Side-chain edits in a nanobody designed against a Knr4/Smi1-like domain-containing protein

The target was a Knr4/Smi1-like domain-containing protein.

Target sequence: MDLVNHLLHDVKPSLSTHDLQQLNTAWGATKEDVDLLQLAYPHCPTSLISLLEKVDGTYHRDYGNNKIAVYMLGSGDKDIEYPYYLLSIQQMLHSSKEEEDISYLLEEGDDEAVDSQINSEGLLPGTYIHFSDCMNNGGTSRLFIDFNPSHEGVSGQIIRFFHDPDEYKVIANSFDEYLQQLIDNVFAFLKEEEE

Starting nanobody, numbered sequentially along the chain: QVQLVETGGGLVQPGGSLRLSCTASGFKFEYYPMNWVRQAPGKGLEWLSLIGALDGPTSYADSVKGRFTISRDNAKNTLYLQMNSLQPDDTAVYFCARFSFPILFLDLEGLDHWGQGTQVTVSS

Computed backbone of the complex, before any changes:
Amino acid sequence: MDLVNHLLHDVKPSLSTHDLQQLNTAWGATKEDVDLLQLAYPHCPTSLISLLEKVDGTYHRDYGNNKIAVYMLGSGDKDIEYPYYLLSIQQMLHSSKEEEDISYLLEEGDDEAVDSQINSEGLLPGTYIHFSDCMNNGGTSRLFIDFNPSHEGVSGQIIRFFHDPDEYKVIANSFDEYLQQLIDNVFAFLKEEEE
Amino acid sequence: QVQLVETGGGLVQPGGSLRLSCTASGFKFEYYPMNWVRQAPGKGLEWLSLIGALDGPTSYADSVKGRFTISRDNAKNTLYLQMNSLQPDDTAVYFCARFSFPILFLDLEGLDHWGQGTQVTVSS
Repeated sequence: MDLVNHLLHDVKPSLSTHDLQQLNTAWGATKEDVDLLQLAYPHCPTSLISLLEKVDGTYHRDYGNNKIAVYMLGSGDKDIEYPYYLLSIQQMLHSSKEEEDISYLLEEGDDEAVDSQINSEGLLPGTYIHFSDCMNNGGTSRLFIDFNPSHEGVSGQIIRFFHDPDEYKVIANSFDEYLQQLIDNVFAFLKEEEE
Repeated sequence: QVQLVETGGGLVQPGGSLRLSCTASGFKFEYYPMNWVRQAPGKGLEWLSLIGALDGPTSYADSVKGRFTISRDNAKNTLYLQMNSLQPDDTAVYFCARFSFPILFLDLEGLDHWGQGTQVTVSS
């Protein structure tokens, strides 16, 4: 079973009945959208493409008459773990147009707030894919695939912006490693507190 | 400031070849998909070709497929168009152009910065 099929097979037992029913209404991205993503990001991981070809996002997505909002991803930080949505290709393309300015964290001289694998110029348009959001702590935490790392980093590394206190950390060195971490953690981050 | 400057146009006989260059400055050229577009006398804009970011894929309009080749040299911030088997109806002003983000459709309205163009004239 390939990695994406493994991820999708293993996430389903961790979802509530309602969320599973919602996820089951989803379908994959159009060929046109996949082509746009690859045009802008030729080094986009094949596993991300494969995932999007099966589920084109879970963040307030309309699939026919069904509107869904399903957490299916996590941050890979075992100490502070929040569930994340998968963005659609169109959401990724819209959101990845912005610069992620990290200069305010660097000016304070706190190397622990910004991972040394991250380019000190920040995340510039065209150099990253914003693929996932989490709404917590009165703001938005985000996940990125970074194609323009510092000399200490790796192209394709996964960055988490964590809101409050603000930090940018490399949480995996590839999208495949990131997906494997979610599988290995048995999707514990999707198990919500009792109502 | 974003700048795009085309060079390499001129007069050529039918069946001839030309190579156009487009030198870019003021942005991180390698991360932007790039395009060639032309405008023949008295006609509208005609999209010709694109090349994706980095070493990304290429695409061509049917009118030039097999005769024109788009390429880029990211170290030199330069886009190229090799034009072979030129015919009189290839006579036009040729522009290079950059996509803005987000790239939502492959159409001319998504091109935010254009060069001033270079004239190509194919005549006996």

All structures and binding effects described here were predicted by a model, and experiments might show otherwise.

Compared with the starting design, the nanobody carrying threonine in place of Tyr31, in CDR1, showed a loss of predicted affinity. The tyrosine had rested against Gly126 and Thr127 in a target loop, whereas the variant could not be placed reliably on the target. A short, branched side chain probably could not cover this loop as a flat ring did.

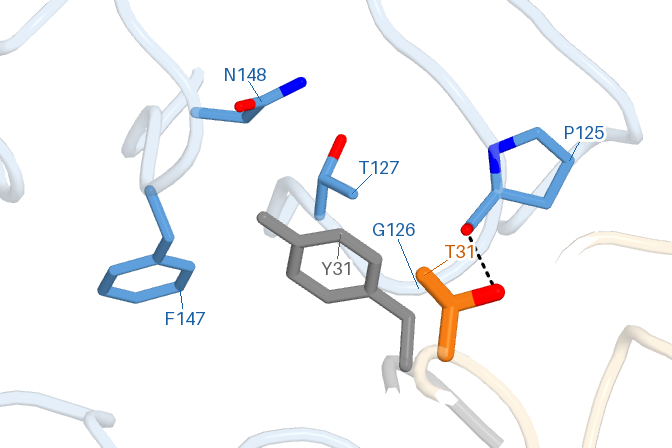
Threonine (orange) in place of Tyr31 (gray), with target Pro125, Gly126, Thr127, Phe147 and Asn148 in blue. Each close-up shows one of several predicted models, with close polar atoms joined by dashes; the text follows the consensus of the predictions, so the two can differ.

Valine in place of Ala53, in CDR2, was predicted to be unfavorable for binding. The alanine had formed a main-chain hydrogen bond with the backbone of target Leu39 and lain against target Pro42. No dependable bound structure emerged with valine, which suggested that so close an approach of the backbones left little room for branching.

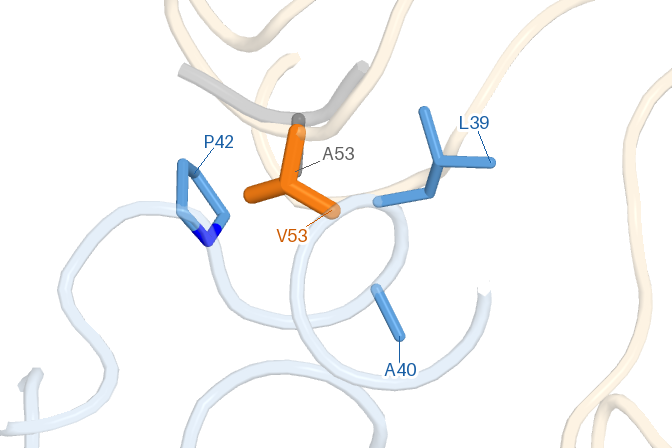
Valine in place of Ala53, with target Leu39, Ala40 and Pro42.

With leucine in place of Ile103, in CDR3, the modelled interface was plausibly as stable as before. Isoleucine had contacted Ala40 in a target helix, and leucine reached Leu36 and Leu39 of that helix as well. The wider hydrophobic contact brought no evident benefit, and the starting design remained the current lead.

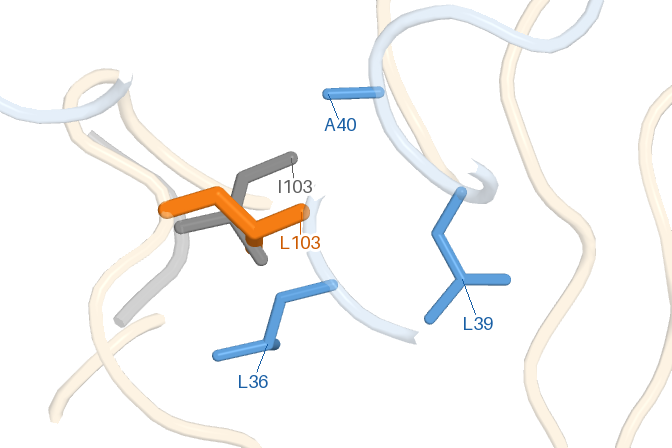
Leucine in place of Ile103, with target Leu36, Leu39 and Ala40.

Phenylalanine in place of Tyr31, combined with arginine in place of Gly52 and aspartate in place of Gly56 in CDR2, was expected to weaken binding. The tyrosine had covered target Gly126 and Thr127, while the glycines had only grazed target Leu39 and Pro42, respectively. The variant's position on the target was uncertain. Charged side chains may have suited this nonpolar patch poorly, but the effects of the edits could not be separated.

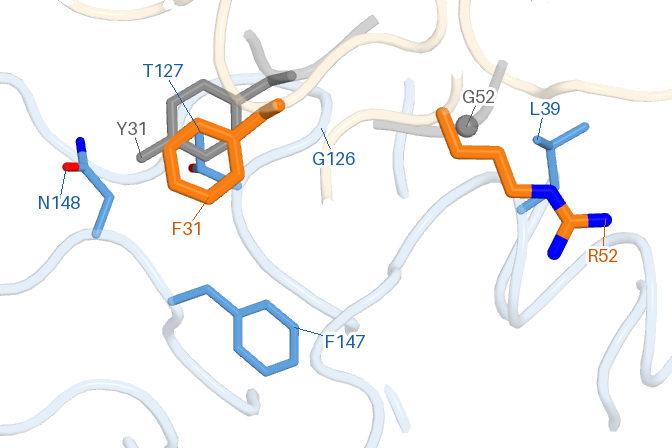
Phenylalanine in place of Tyr31 and arginine in place of Gly52, with target Leu39, Gly126, Thr127, Phe147 and Asn148.

The variant with proline in place of Ile103 performed better than the current lead in the predictions. Proline kept the contact with target Ala40 and added target Leu36. Elsewhere, binder Ala53 gained target Ala40 and binder Leu104 gained target Leu93, while binder Lys28 and Pro102 lost their packing with target Leu124 and His94, respectively. Since leucine had also reached Leu36 without benefit, the gain may have come from proline restricting the shape of CDR3. This variant became the current lead.

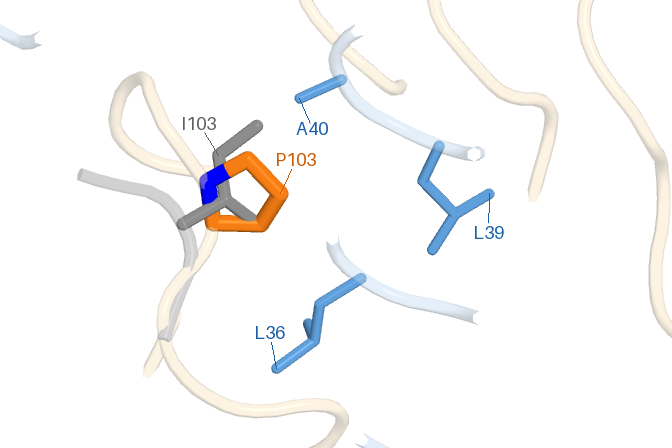
Proline in place of Ile103, with target Leu36, Leu39 and Ala40.

Relative to the new lead, the binder carrying tyrosine in place of Pro33, in CDR1, showed a large loss of predicted affinity. The proline had sat against target Leu39, and no well-defined complex was obtained after the edit. The bulky ring may have crowded that leucine, or the loop may have depended on the rigidity of proline.

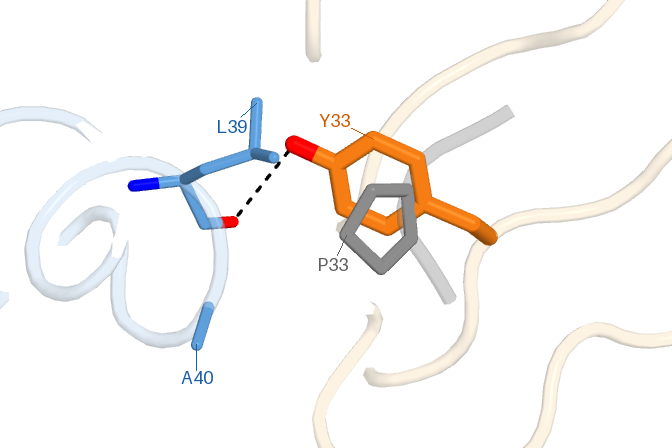
Tyrosine in place of Pro33, with target Leu39 and Ala40.

Tyrosine in place of Leu50 in CDR2, together with alanine in place of Phe101 and methionine in place of Phe105 in CDR3, was computed to be favorable for binding. Position 50 stayed against target Leu39, and position 105 still only brushed target Leu36. Phe101 had contacted target Ala40, Tyr41, Pro125 and Gly126, whereas alanine merely skimmed target Ser96, Lys97, Pro125 and Gly126. Binder Lys28 regained target Leu124, and binder Phe99 and Pro102 came against target Leu39 and Tyr41, respectively. Removing the ring at 101 may have let its neighbors settle closer, although no edit could be credited alone. All three were carried forward.

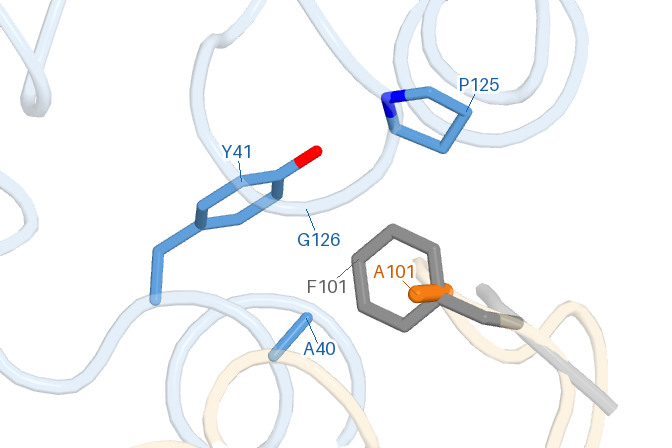
Alanine in place of Phe101, with target Ala40, Tyr41, Pro125 and Gly126.

With isoleucine in place of Pro33, methionine in place of Gly52 and aspartate in place of Leu104, the modelled interface was plausibly far less stable. Pro33 and, more faintly, Gly52 had touched target Leu39. Leu104, in CDR3, had lain along Leu93, His94 and Lys97 of a second target helix, with its backbone hydrogen-bonded to target Gln90. The variant had no reliable binding arrangement. Crowding near Leu39 and the exchange of a packing side chain for a charge were both possible causes.

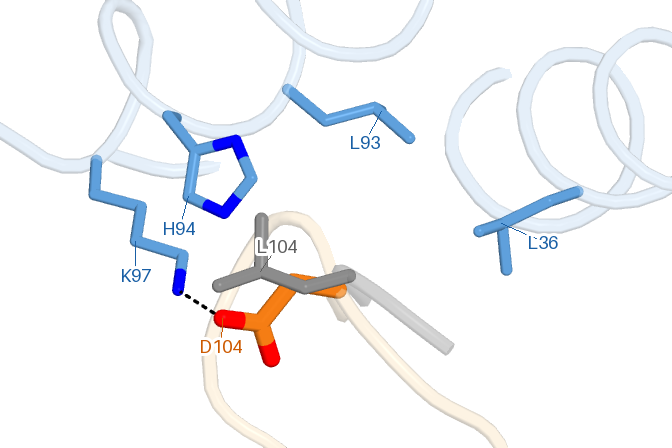
Aspartate in place of Leu104, with target Leu36, Leu93, His94 and Lys97.

Isoleucine in place of Leu106, in CDR3, was expected to leave binding as it was. Leucine had contacted target Glu32 and Leu36, and isoleucine kept only Leu36, while binder Pro103 picked up target Leu39. Either aliphatic side chain appeared adequate here, and the edit was not retained.

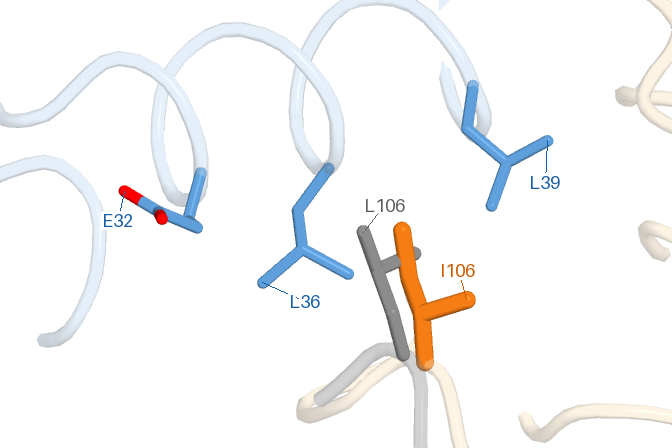
Isoleucine in place of Leu106, with target Glu32, Leu36 and Leu39.

The variant with threonine in place of Gly52, phenylalanine in place of Ala101 and valine in place of Pro103 was predicted to perform far worse than the current lead. Gly52 and Ala101 had made only glancing contacts, while Pro103 had rested on target Leu36 and Ala40. The model could not settle on a complex. The edits undid two earlier changes and added bulk beside target Leu39, and any of them could have contributed.

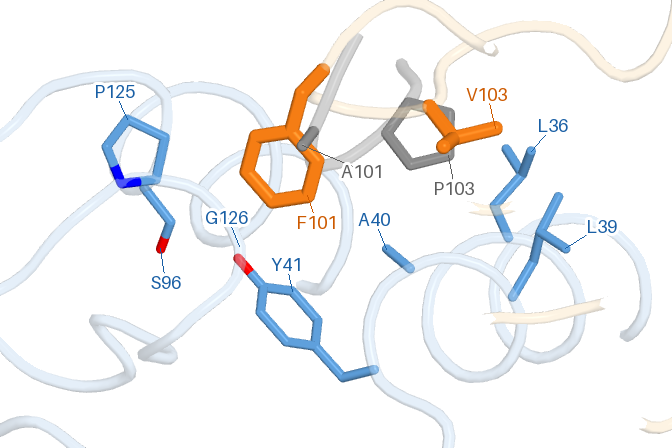
Phenylalanine in place of Ala101 and valine in place of Pro103, with target Leu36, Leu39, Ala40, Tyr41, Ser96, Pro125 and Gly126.

In comparison to the current lead, the binder carrying leucine in place of Tyr50, isoleucine in place of Phe99 and valine in place of Pro103 showed a large loss of computed affinity. Tyr50 and Phe99 had both bordered target Leu39, with Pro103 on the same target helix, and the variant was not placed with any certainty. It shared Val103 with the preceding variant, which was consistent with a role for the proline but did not isolate it.

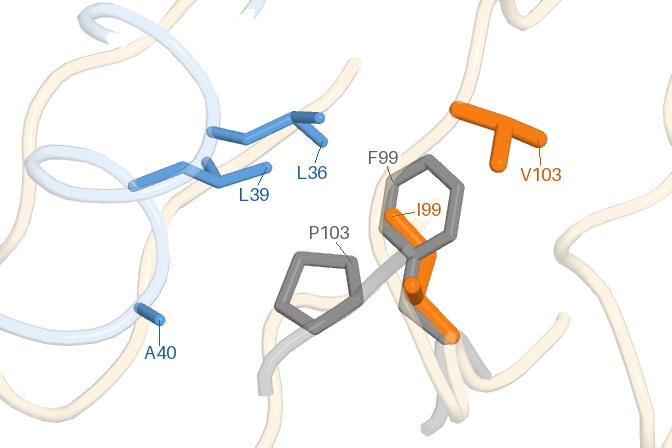
Valine in place of Pro103 and isoleucine in place of Phe99, laid onto the earlier design's pose, with target Leu36, Leu39 and Ala40.

Histidine in place of Leu104 was predicted to be unfavorable for binding. The backbone hydrogen bond to target Gln90 and the contact with target His94 survived, but packing against target Leu93 and Lys97 was lost. The flat, more polar ring probably matched the aliphatic parts of these side chains less well than leucine had.

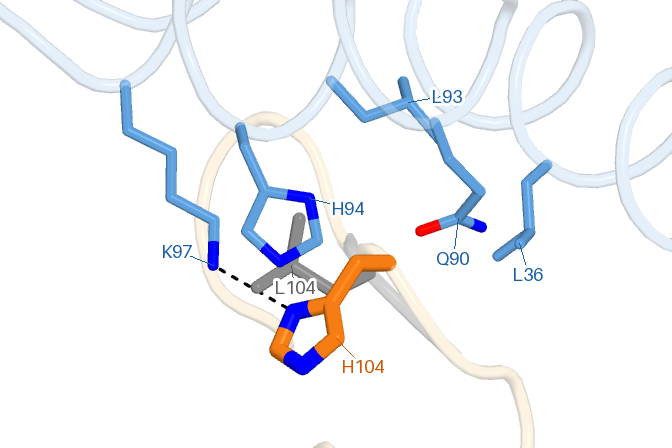
Histidine in place of Leu104, with target Leu36, Gln90, Leu93, His94 and Lys97.

With phenylalanine in place of Tyr31 as the only edit, the predicted interface was plausibly as stable as before. The ring still covered target Gly126 and Thr127 and also met target Asn148. Set beside the threonine result, this suggested that the ring mattered more than the hydroxyl. It also pointed to the glycine edits as the likelier cause of the loss in the earlier combination containing Phe31. The current lead kept tyrosine.

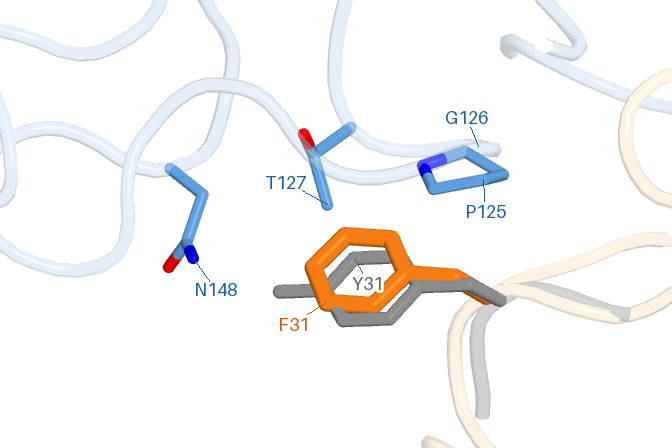
Phenylalanine in place of Tyr31, with target Pro125, Gly126, Thr127 and Asn148.

Valine in place of Ile51, in CDR2, was expected to leave binding unchanged. Both residues made only marginal contact with target Leu39, so shortening the side chain apparently mattered little to the interface. The edit was not carried forward.

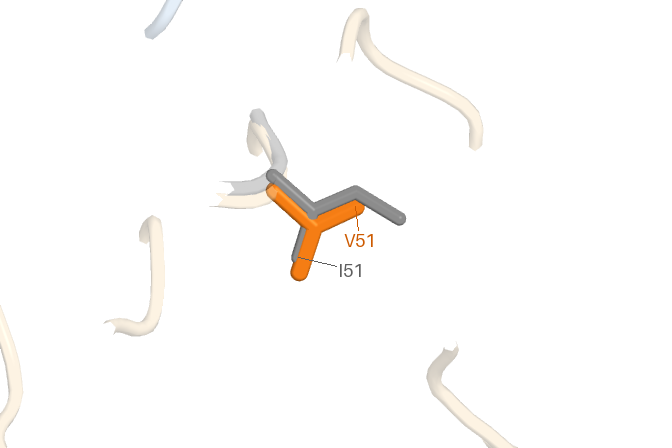
Valine in place of Ile51, with no target residue close enough to be drawn.

The variant with leucine in place of Tyr50 as its sole edit performed better than the current lead in the predictions and replaced it. Both side chains lay against target Leu39, so the contacts did not explain the difference. The reversal implied that the earlier gain had come from Ala101, Met105 or both, despite Tyr50. It also implied that the large loss seen when Leu50 accompanied Ile99 and Val103 arose from one or both of those CDR3 edits.

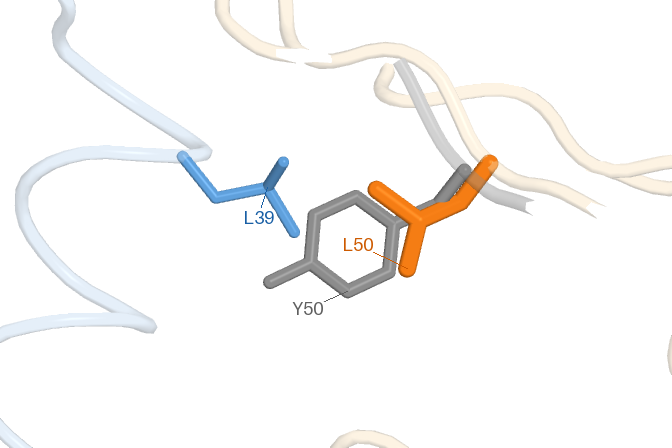
Leucine in place of Tyr50, with target Leu39.

Compared with this lead, the binder carrying leucine in place of Gly52 showed a large loss of predicted affinity. Leucine pressed against target Leu39, which glycine had scarcely reached, and binder Leu106 also gained contact with it. However, binder Pro33 lost that residue, and binder Ala53 lost both its main-chain hydrogen bond to it and its contact with target Ala40. The added side chain appeared to displace the target helix from its seat, in keeping with the losses in every variant that replaced Gly52.

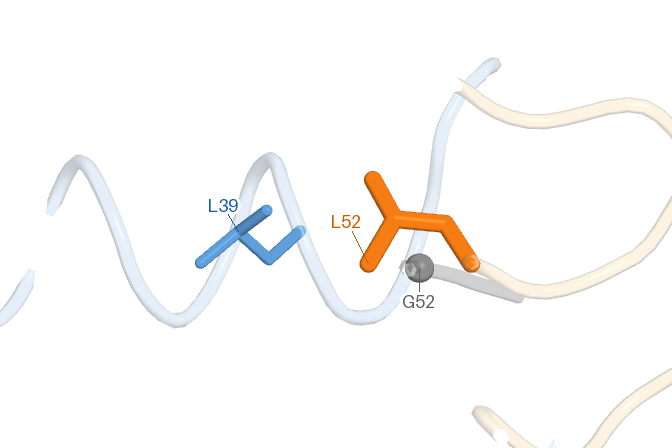
Leucine in place of Gly52, with target Leu39.

Glutamate in place of Tyr32, in CDR1, was computed to be strongly unfavorable for binding. Tyrosine had only grazed target Pro125, glutamate made no persistent target contact, and binder Phe99 lost its contact with target Leu39. The direct contact was too slight to explain so large an effect, and the ring may instead have supported the neighboring binder loops.

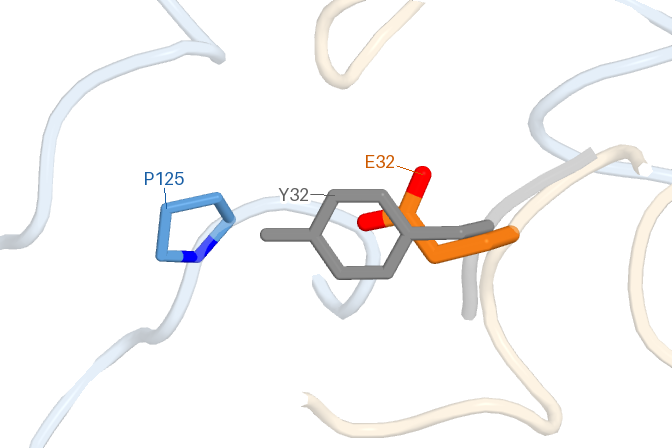
Glutamate in place of Tyr32, with target Pro125.

The best design overall carried alanine in place of Phe101, proline in place of Ile103 and methionine in place of Phe105, with the original Leu50 restored. It was predicted to bind far better than the starting nanobody, although confidence in its modelled interface was moderate.

Final sequence: QVQLVETGGGLVQPGGSLRLSCTASGFKFEYYPMNWVRQAPGKGLEWLSLIGALDGPTSYADSVKGRFTISRDNAKNTLYLQMNSLQPDDTAVYFCARFSAPPLMLDLEGLDHWGQGTQVTVSS

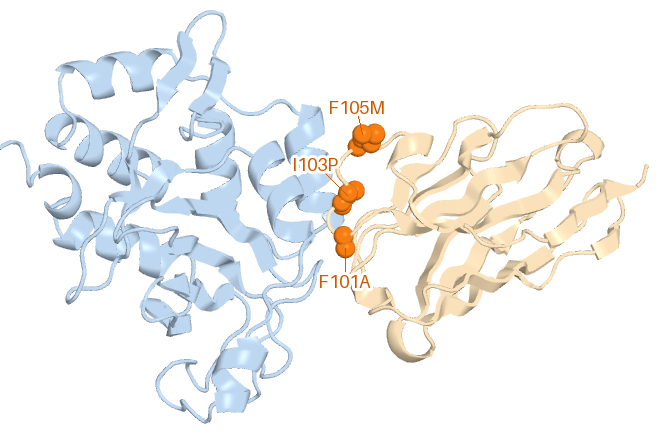
The whole final complex, with the target in pale blue, the binder in pale orange and the side chains that differ from the start as orange spheres.

Taken together, the predictions favored a close, largely nonpolar fit around the target helix bearing Leu36, Leu39 and Ala40. Binder Pro33, Leu50 and Phe99 surrounded target Leu39, and binder Ala53 hydrogen-bonded to its backbone. On the binder side, this fit was best served by glycine at 52, alanine at 53, leucine over tyrosine at 50, proline at 103 and either leucine or isoleucine at 106. Binder Pro102 and Leu104 covered the second target helix around Leu93 and Lys97, with an aliphatic side chain preferred at 104. On the target loop, an aromatic ring at binder position 31 covered Gly126 and Thr127, and binder Lys28, which was never edited, formed a salt bridge with target Glu121. Binder Ala101 and Met105 were favored as a pair. The predictions disfavored added bulk at binder positions 33, 52 and 53, replacement of the rings at 31 and 32 with smaller polar or charged side chains, and a polar residue at 104.